# Editing a nanobody against a DUF2621 family protein

Target, a DUF2621 family protein from an Omnitrophica bacterium: MDVKWDQKTKEHFDQIITNLPQFHRSIAEQLVKESAESLARERNSQSVQENDLVIAFFNEVPPAFKDMMKRLFNQQGIDYTKYVKE

Starting nanobody (VHH), 118 residues: EVQLVESGGGLVQPGGSLRLSCAASGYTSGLHLMGWYRQAPGKGREFVAAIFLSGTAGYADSVKGRFTISRDNSKNTVYLQMNSLRAEDTAVYYCAATPEEDLWKVYWGQGTQVTVSS

Backbone model:
Amino acid sequence: MDVKWDQKTKEHFDQIITNLPQFHRSIAEQLVKESAESLARERNSQSVQENDLVIAFFNEVPPAFKDMMKRLFNQQGIDYTKYVKE
Amino acid sequence: EVQLVESGGGLVQPGGSLRLSCAASGYTSGLHLMGWYRQAPGKGREFVAAIFLSGTAGYADSVKGRFTISRDNSKNTVYLQMNSLRAEDTAVYYCAATPEEDLWKVYWGQGTQVTVSS
Repeated sequence: MDVKWDQKTKEHFDQIITNLPQFHRSIAEQLVKESAESLARERNSQSVQENDLVIAFFNEVPPAFKDMMKRLFNQQGIDYTKYVKE
Repeated sequence: EVQLVESGGGLVQPGGSLRLSCAASGYTSGLHLMGWYRQAPGKGREFVAAIFLSGTAGYADSVKGRFTISRDNSKNTVYLQMNSLRAEDTAVYYCAATPEEDLWKVYWGQGTQVTVSS
């Protein structure tokens, strides 16, 4: 079963990817997409939601990007602290 | 300054294999991300594969299952094992790396030619 994306969550994902350094966009997009979809499937959802996206980014993105990720989530109006501790 | 030296390109028949290597030197800290892009004649440069310092790797859909990227962190050397090569894999393959201290900086190699032809 293909997992679909909540429209707002997909828009946030695309915006965040666009704001990454160009060399990193393709690898980050692929890893985060796969992780977020897997998380949604594990919780038996047919759609990727905000929680899947946030958790996937923090799981897949190396420590060097974590401050950048926090800033980008805040710019999108996403309170990442609801889903991850740190 | 960081320098990247690619090797391993060549001429190979469809279905064949090649292994590319890229050795990095001249860095003051580790290389956070290393990878490969390729450019076929008349086309833009496209992502092939990249691998983080942690060992986590990502691949373009067109090469998944056929190519494997790996790295030796002690030597800051990245490898691309290319199996089941197809004519459409023909391109100049460029090594690229990003230092830990500046995630926006990208170093590029000179490129190594891979030609897949009967």

The site comprises a helical stretch of the target bearing Phe23, His24, Ile27, Gln30 and Leu31, a second bearing Ala64, Phe65 and Met68, and the loop residues Leu20, Pro21 and Pro62. The nanobody meets it with all three CDRs and part of the framework.

All structures, and all judgments of whether binding rises, falls or holds, are computed rather than measured. Numbering is sequential along each chain, not by an antibody scheme. Edits are always to the binder, and each step is compared with the parent, the best design so far.

## Step 1: Y59F and L103Y

In CDR2, Tyr59 hydrogen-bonds through its backbone to target Gln30, while Leu103 in CDR3 rests on target Ala64 and Phe65. If both edits are made, predicted binding stays about the same, and the parent is kept.

Tyr103 adds target Pro21 and a hydrogen bond to the Ala64 backbone, but Phe59 only grazes Gln30. The changes may offset each other.

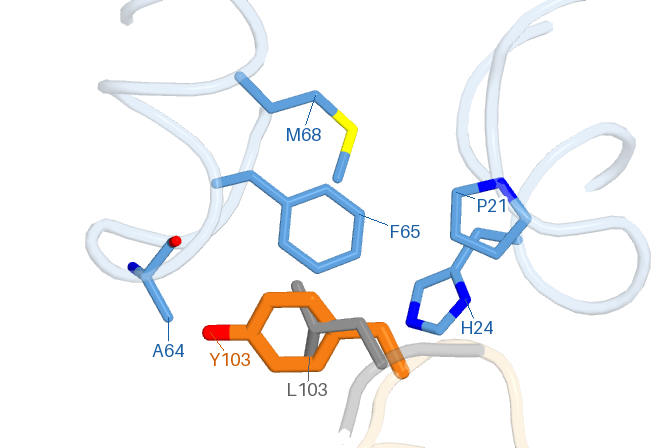
L103Y near target Pro21, Ala64 and Phe65, with the old side chain gray, the new one orange and target residues blue. In every panel, a dashed line is a polar contact in that particular model; the text counts only contacts that most of the models share.

## Step 2: H32I and A96Y

His32 in CDR1 touches target His24, Pro62 and Phe65, and Ala96 in CDR3 touches target Phe23. Should the binder carry both edits, its predicted affinity rises, and this design becomes the parent.

Ile32 keeps only Pro62. Tyr96 lies against Phe23 and hydrogen-bonds to its backbone, as binder Tyr37 formerly did. Binder Trp108 joins it at Phe23, Leu33 withdraws, and Thr98 gains a hydrogen bond to target His24. Aromatic cover for Phe23 plausibly helps, though neither edit is isolated.

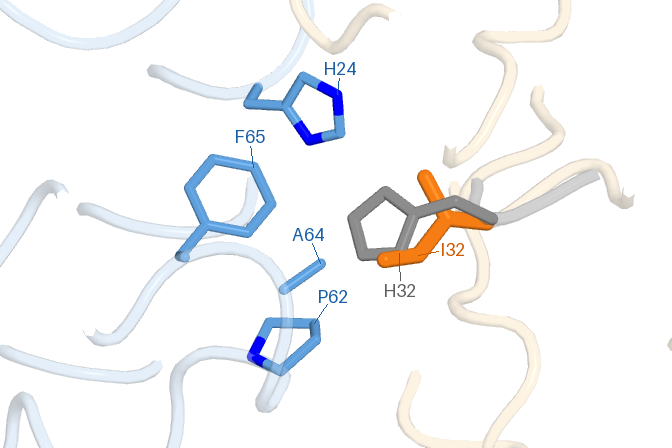
H32I near target His24, Pro62 and Phe65.

## Step 3: I51K and Y59F

Ile51 in CDR2 grazes target Ile27, and the Tyr59 backbone bonds to target Gln30. Once these edits are introduced, the modelled interaction weakens, so the parent stands.

Both positions keep their contacts, but binder Ala50 loses target Ile27 and Tyr96 loses target Phe23. Since Y59F was tolerated in step 1, the lysine is the likelier cause. Position 51 usually faces into the nanobody, where a charge could disturb its neighbours.

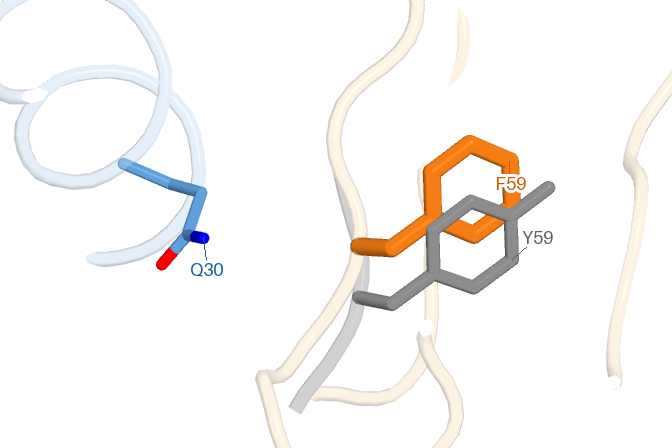
Y59F beside target Gln30.

## Step 4: Y59R and T98D

Tyr59 has its backbone bond to target Gln30, and Thr98 in CDR3 both touches and hydrogen-bonds to target His24. If both are replaced, predicted binding drops sharply, and the edits are discarded.

No reliable bound arrangement emerges, so contacts cannot explain the loss. Burying a charged aspartate beside target Phe23 and His24 may be costly, but the arginine could also contribute.

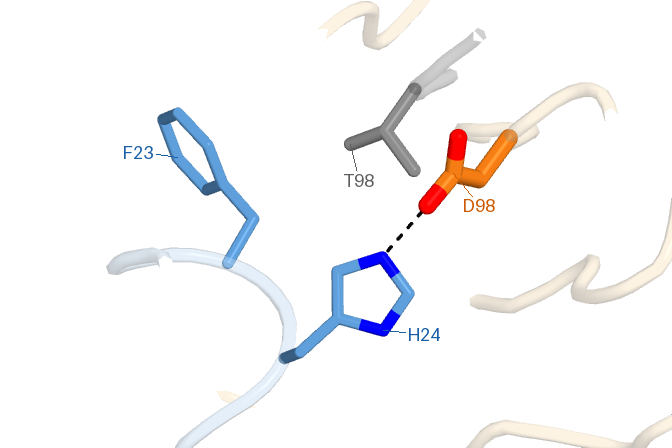
T98D near target Phe23 and His24.

## Step 5: A50P and Y96N

Ala50 in CDR2 sits against target Ile27, while Tyr96 covers target Phe23 and bonds to its backbone. Should the binder carry this pair, its expected affinity falls, and the parent is retained.

Pro50 still meets Ile27, but Asn96 scarcely reaches Phe23, and binder Thr98 loses its bond to target His24. A short polar side chain probably substitutes poorly for the ring, and proline may also strain its strand.

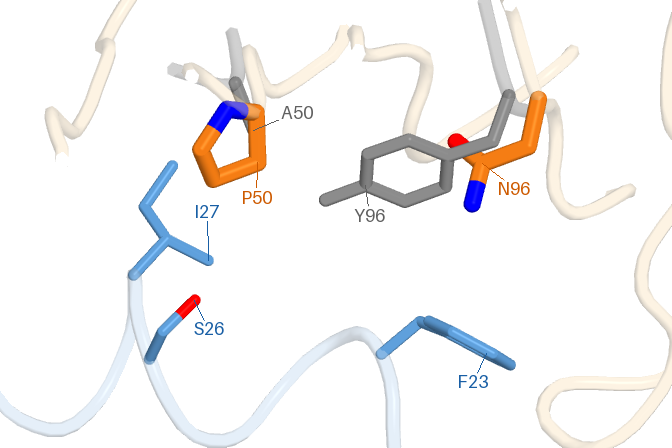
A50P and Y96N near target Phe23, Ser26 and Ile27.

## Step 6: F52W and G58A

In CDR2, Phe52 contacts target Ile27, Leu31 and Pro62, while Gly58 only brushes target Ile27 and Gln30. Once both edits are introduced, the predicted interaction strengthens, and they are carried forward.

Trp52 keeps those contacts, adds target Ala28 and Val61, and hydrogen-bonds to target His24. Ala58 settles against Ile27 and Gln30. Fuller packing appears to outweigh losses that include the Tyr96 hydrogen bond and a salt bridge between binder Lys64 and target Glu34.

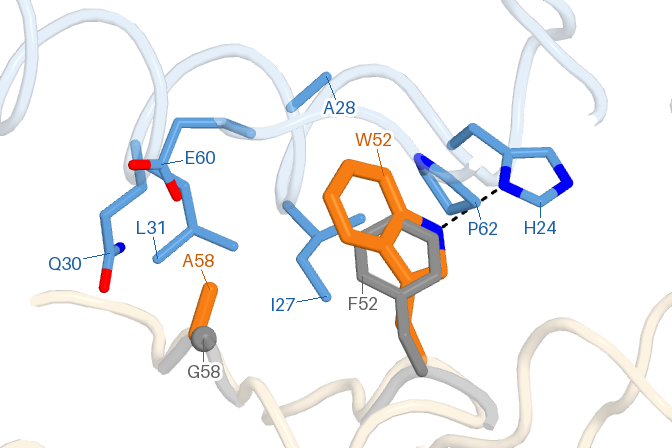
F52W and G58A among target His24, Ile27, Ala28, Gln30, Leu31 and Pro62.

## Step 7: W52R and Y96A

Trp52 fills the hydrophobic patch around target Ile27 and bonds to target His24, while Tyr96 lies on target Phe23. If both rings are removed, computed binding goes down steeply, and the parent stays.

Arg52 bonds to the backbone of target Glu60 but packs only against Ile27 and Pro62. Ala96 still touches Phe23, whereas binder Trp108 no longer does, and Thr98 loses its His24 bond. The new polar contact seems poor compensation for the lost aromatic surface.

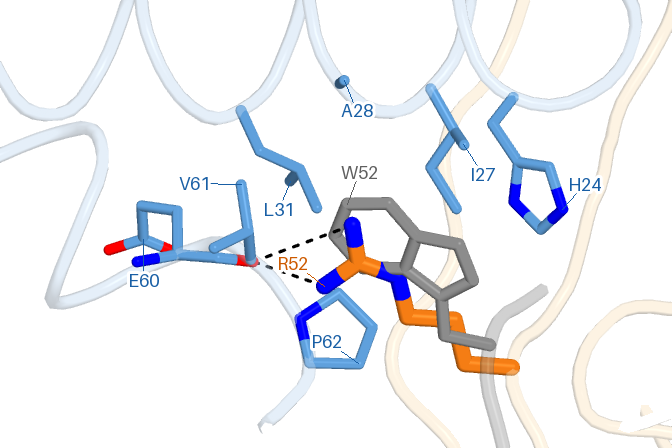
W52R near target His24, Ile27, Glu60 and Pro62.

## Step 8: A58T and W104Y

Ala58 touches target Ile27 and Gln30, and Trp104 in CDR3 rests on target Leu20 and Pro21. Should the binder carry these edits, its predicted affinity declines, and neither is kept.

Thr58 retains Ile27 and hydrogen-bonds to Gln30, while Tyr104 trades Leu20 for target Met68. These contacts do not clearly explain the decline.

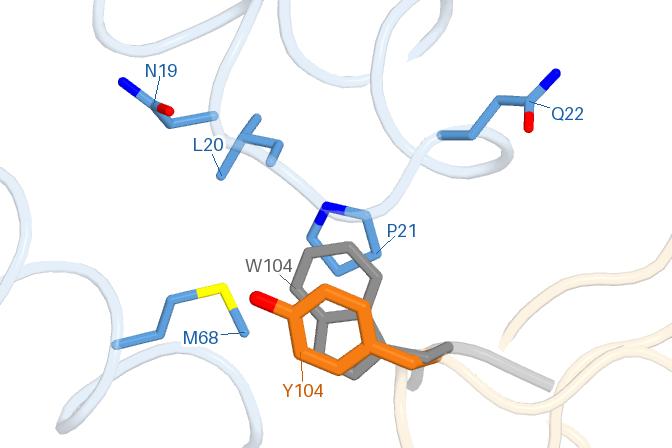
W104Y near target Leu20, Pro21 and Met68.

## Step 9: T98V and L103I

Thr98 hydrogen-bonds to target His24, and Leu103 contacts target Pro21, Ala64 and Phe65. Once both edits are introduced, the modelled interaction weakens greatly, leaving the parent in place.

Val98 touches His24 but lacks the hydroxyl to bond with it. Ile103 exchanges Ala64 for target Met68 and makes a backbone bond to His24. Because valine closely matches threonine in shape, the missing hydroxyl is a plausible cause, although isoleucine's branching may also matter.

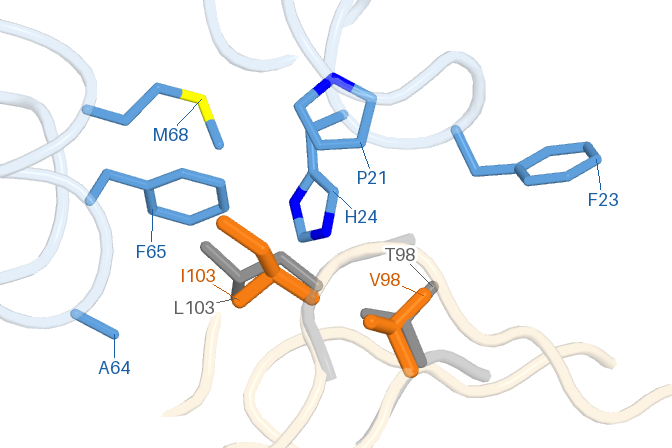
T98V and L103I near target Pro21, His24, Phe65 and Met68.

## Step 10: T98K and W104M

Thr98 bonds to target His24, while Trp104 covers target Leu20 and Pro21. If this pair of edits is made, predicted binding falls a long way, and the parent is kept.

The variant has no dependable placement on the target. Position 98 is the suspect shared with steps 4 and 9, and a long, charged lysine may not fit there.

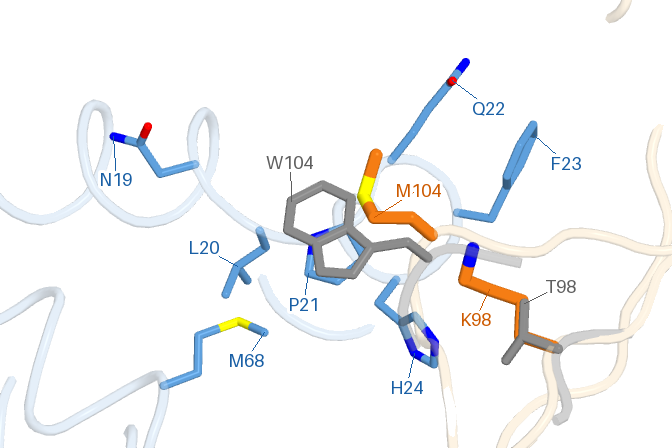
T98K and W104M laid onto the parent's pose, near target Leu20, Pro21, Phe23 and His24.

## Step 11: I32E and T56G

In this parent, Ile32 contacts target Pro62 and Phe65, and Thr56 in CDR2 contacts target Leu31. Should the binder carry both edits, its computed affinity rises, making this the new parent.

Glu32 touches only Pro62, with no salt bridge, and Gly56 just skims target Ile27 and Leu31. Binder Thr98 and Leu103, however, now pack against target His24. The benefit may be indirect, perhaps from the loops settling differently, and cannot be assigned to either edit.

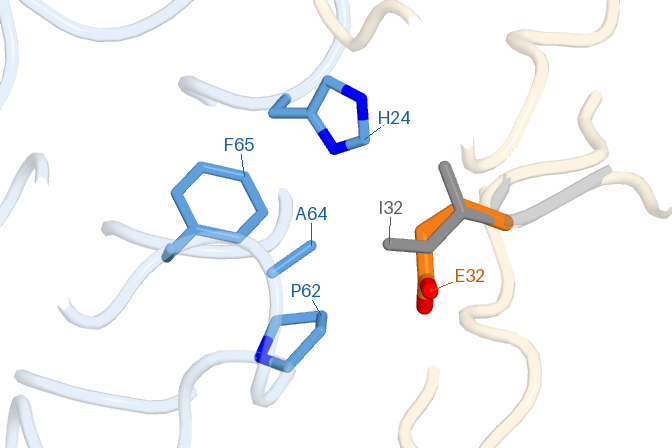
I32E near target His24, Pro62 and Phe65.

## Step 12: W52R and L103Y

Trp52 bonds to target His24 and spans target Ile27, Ala28, Leu31, Val61 and Pro62. Leu103 touches target Pro21, His24, Ala64 and Phe65. Once both are replaced, the predicted interaction weakens markedly, and the edits are dropped.

Tyr103 keeps leucine's contacts and adds target Met68. Arg52 again bonds to the target Glu60 backbone but gives up His24, Ala28 and Val61, while binder Leu33 and Tyr96 lose target Phe23. Taken with steps 1 and 7, this points to the loss of tryptophan.

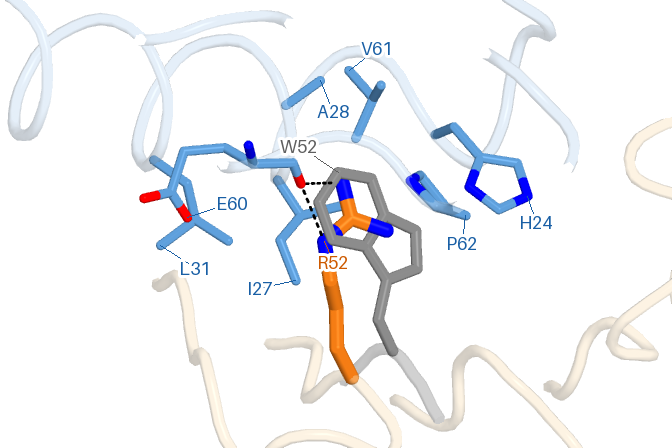
W52R near target His24, Ala28, Glu60 and Val61.

## Step 13: L31I and P99L

Neither binder Leu31 in CDR1 nor Pro99 in CDR3 has a lasting contact with the target. If both are changed, expected binding stays roughly put, and the parent remains.

The new residues likewise make no stable contact, which probably explains the lack of effect.

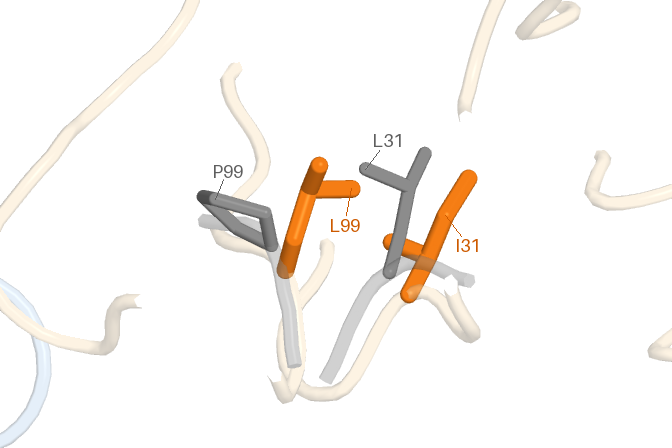
L31I and P99L, with no target residue close enough to draw.

## Step 14: I51V and L103F

Ile51 grazes target Ile27, and Leu103 sits among target Pro21, His24, Ala64 and Phe65. Should the binder carry these edits, its predicted affinity falls sharply, so the parent stands.

No trustworthy complex is obtained, leaving the cause open. Valine might loosen the support for CDR2. Phenylalanine might fit poorly, although the similar tyrosine was tolerated in step 1.

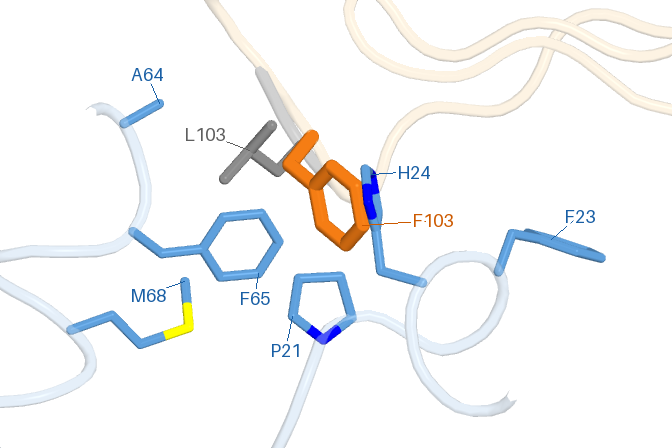
L103F laid onto the parent's pose, near target Pro21, His24, Ala64 and Phe65.

## Step 15: A50S and W104D

Ala50 touches target Ile27, and Trp104 lies on target Leu20 and Pro21. Once both edits are introduced, the modelled interaction persists largely unaltered, and the parent is retained.

Ser50 hardly meets Ile27, and Asp104 only brushes target Pro21 and Gln22. The tryptophan's contacts thus seem dispensable, which shifts suspicion in steps 8 and 10 toward A58T and T98K.

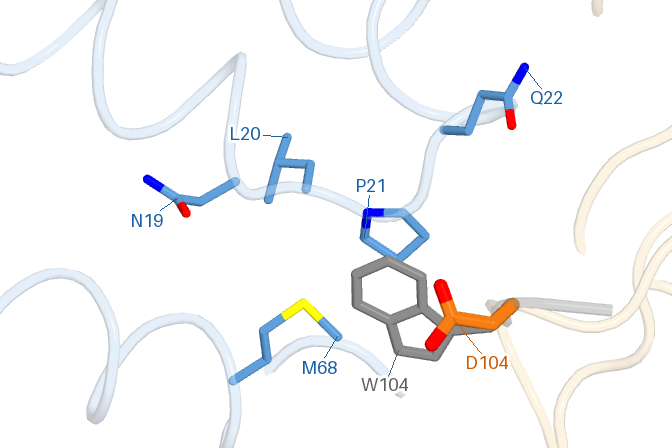
W104D near target Leu20, Pro21 and Gln22.

## Step 16: E100D and L103M

Glu100 in CDR3 grazes target Ala64, while Leu103 contacts target Pro21, His24, Ala64 and Phe65. If both edits are made, predicted binding is about level, and the parent is kept.

Asp100 has no lasting contact, and Met103 keeps all of leucine's partners except Ala64. Flexible, nonpolar methionine apparently fills much the same space.

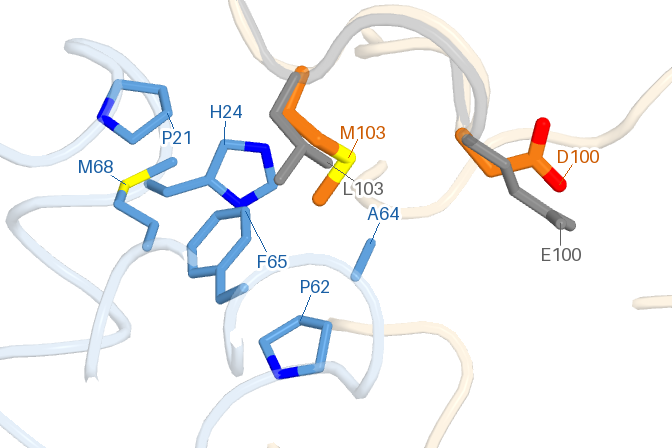
E100D and L103M near target Pro21, His24, Ala64 and Phe65.

## The final design and what the target favors

The best design comes from step 11 and differs from the start by H32E, F52W, T56G, G58A and A96Y. It is predicted to bind far better, with a confidently modelled interface.

Final sequence: EVQLVESGGGLVQPGGSLRLSCAASGYTSGLELMGWYRQAPGKGREFVAAIWLSGGAAYADSVKGRFTISRDNSKNTVYLQMNSLRAEDTAVYYCYATPEEDLWKVYWGQGTQVTVSS

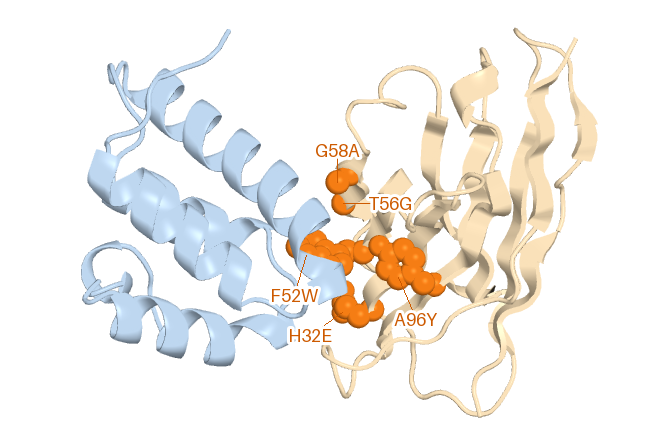
The final complex, with the target pale blue, the binder pale orange and side chains that differ from the start as orange spheres.

Because edits came in pairs, preferences at single positions are inferences. The predictions favor tryptophan at binder position 52, covering the hydrophobic patch around target Ile27 and hydrogen-bonding to target His24. They favor Tyr96 against target Phe23, supported by binder Leu33, Tyr37, Val106 and Trp108. Thr98 offers His24 a small, uncharged hydrogen-bonding partner, and every variant replacing it is predicted to be far weaker.

Nearby, the predictions favor a small alanine at binder position 58, Glu32 together with Gly56, and leucine or methionine at 103 against target Pro21 and Phe65. Binder positions 31, 99, 100 and 104 appear more forgiving, and 50 accepts serine.

They argue against arginine at 52, shrinking Tyr96, and replacing Thr98 or Ile51, even though the latter hardly meets the target. An added hydrogen bond does not by itself signal better predicted binding, particularly when it comes at the cost of hydrophobic packing.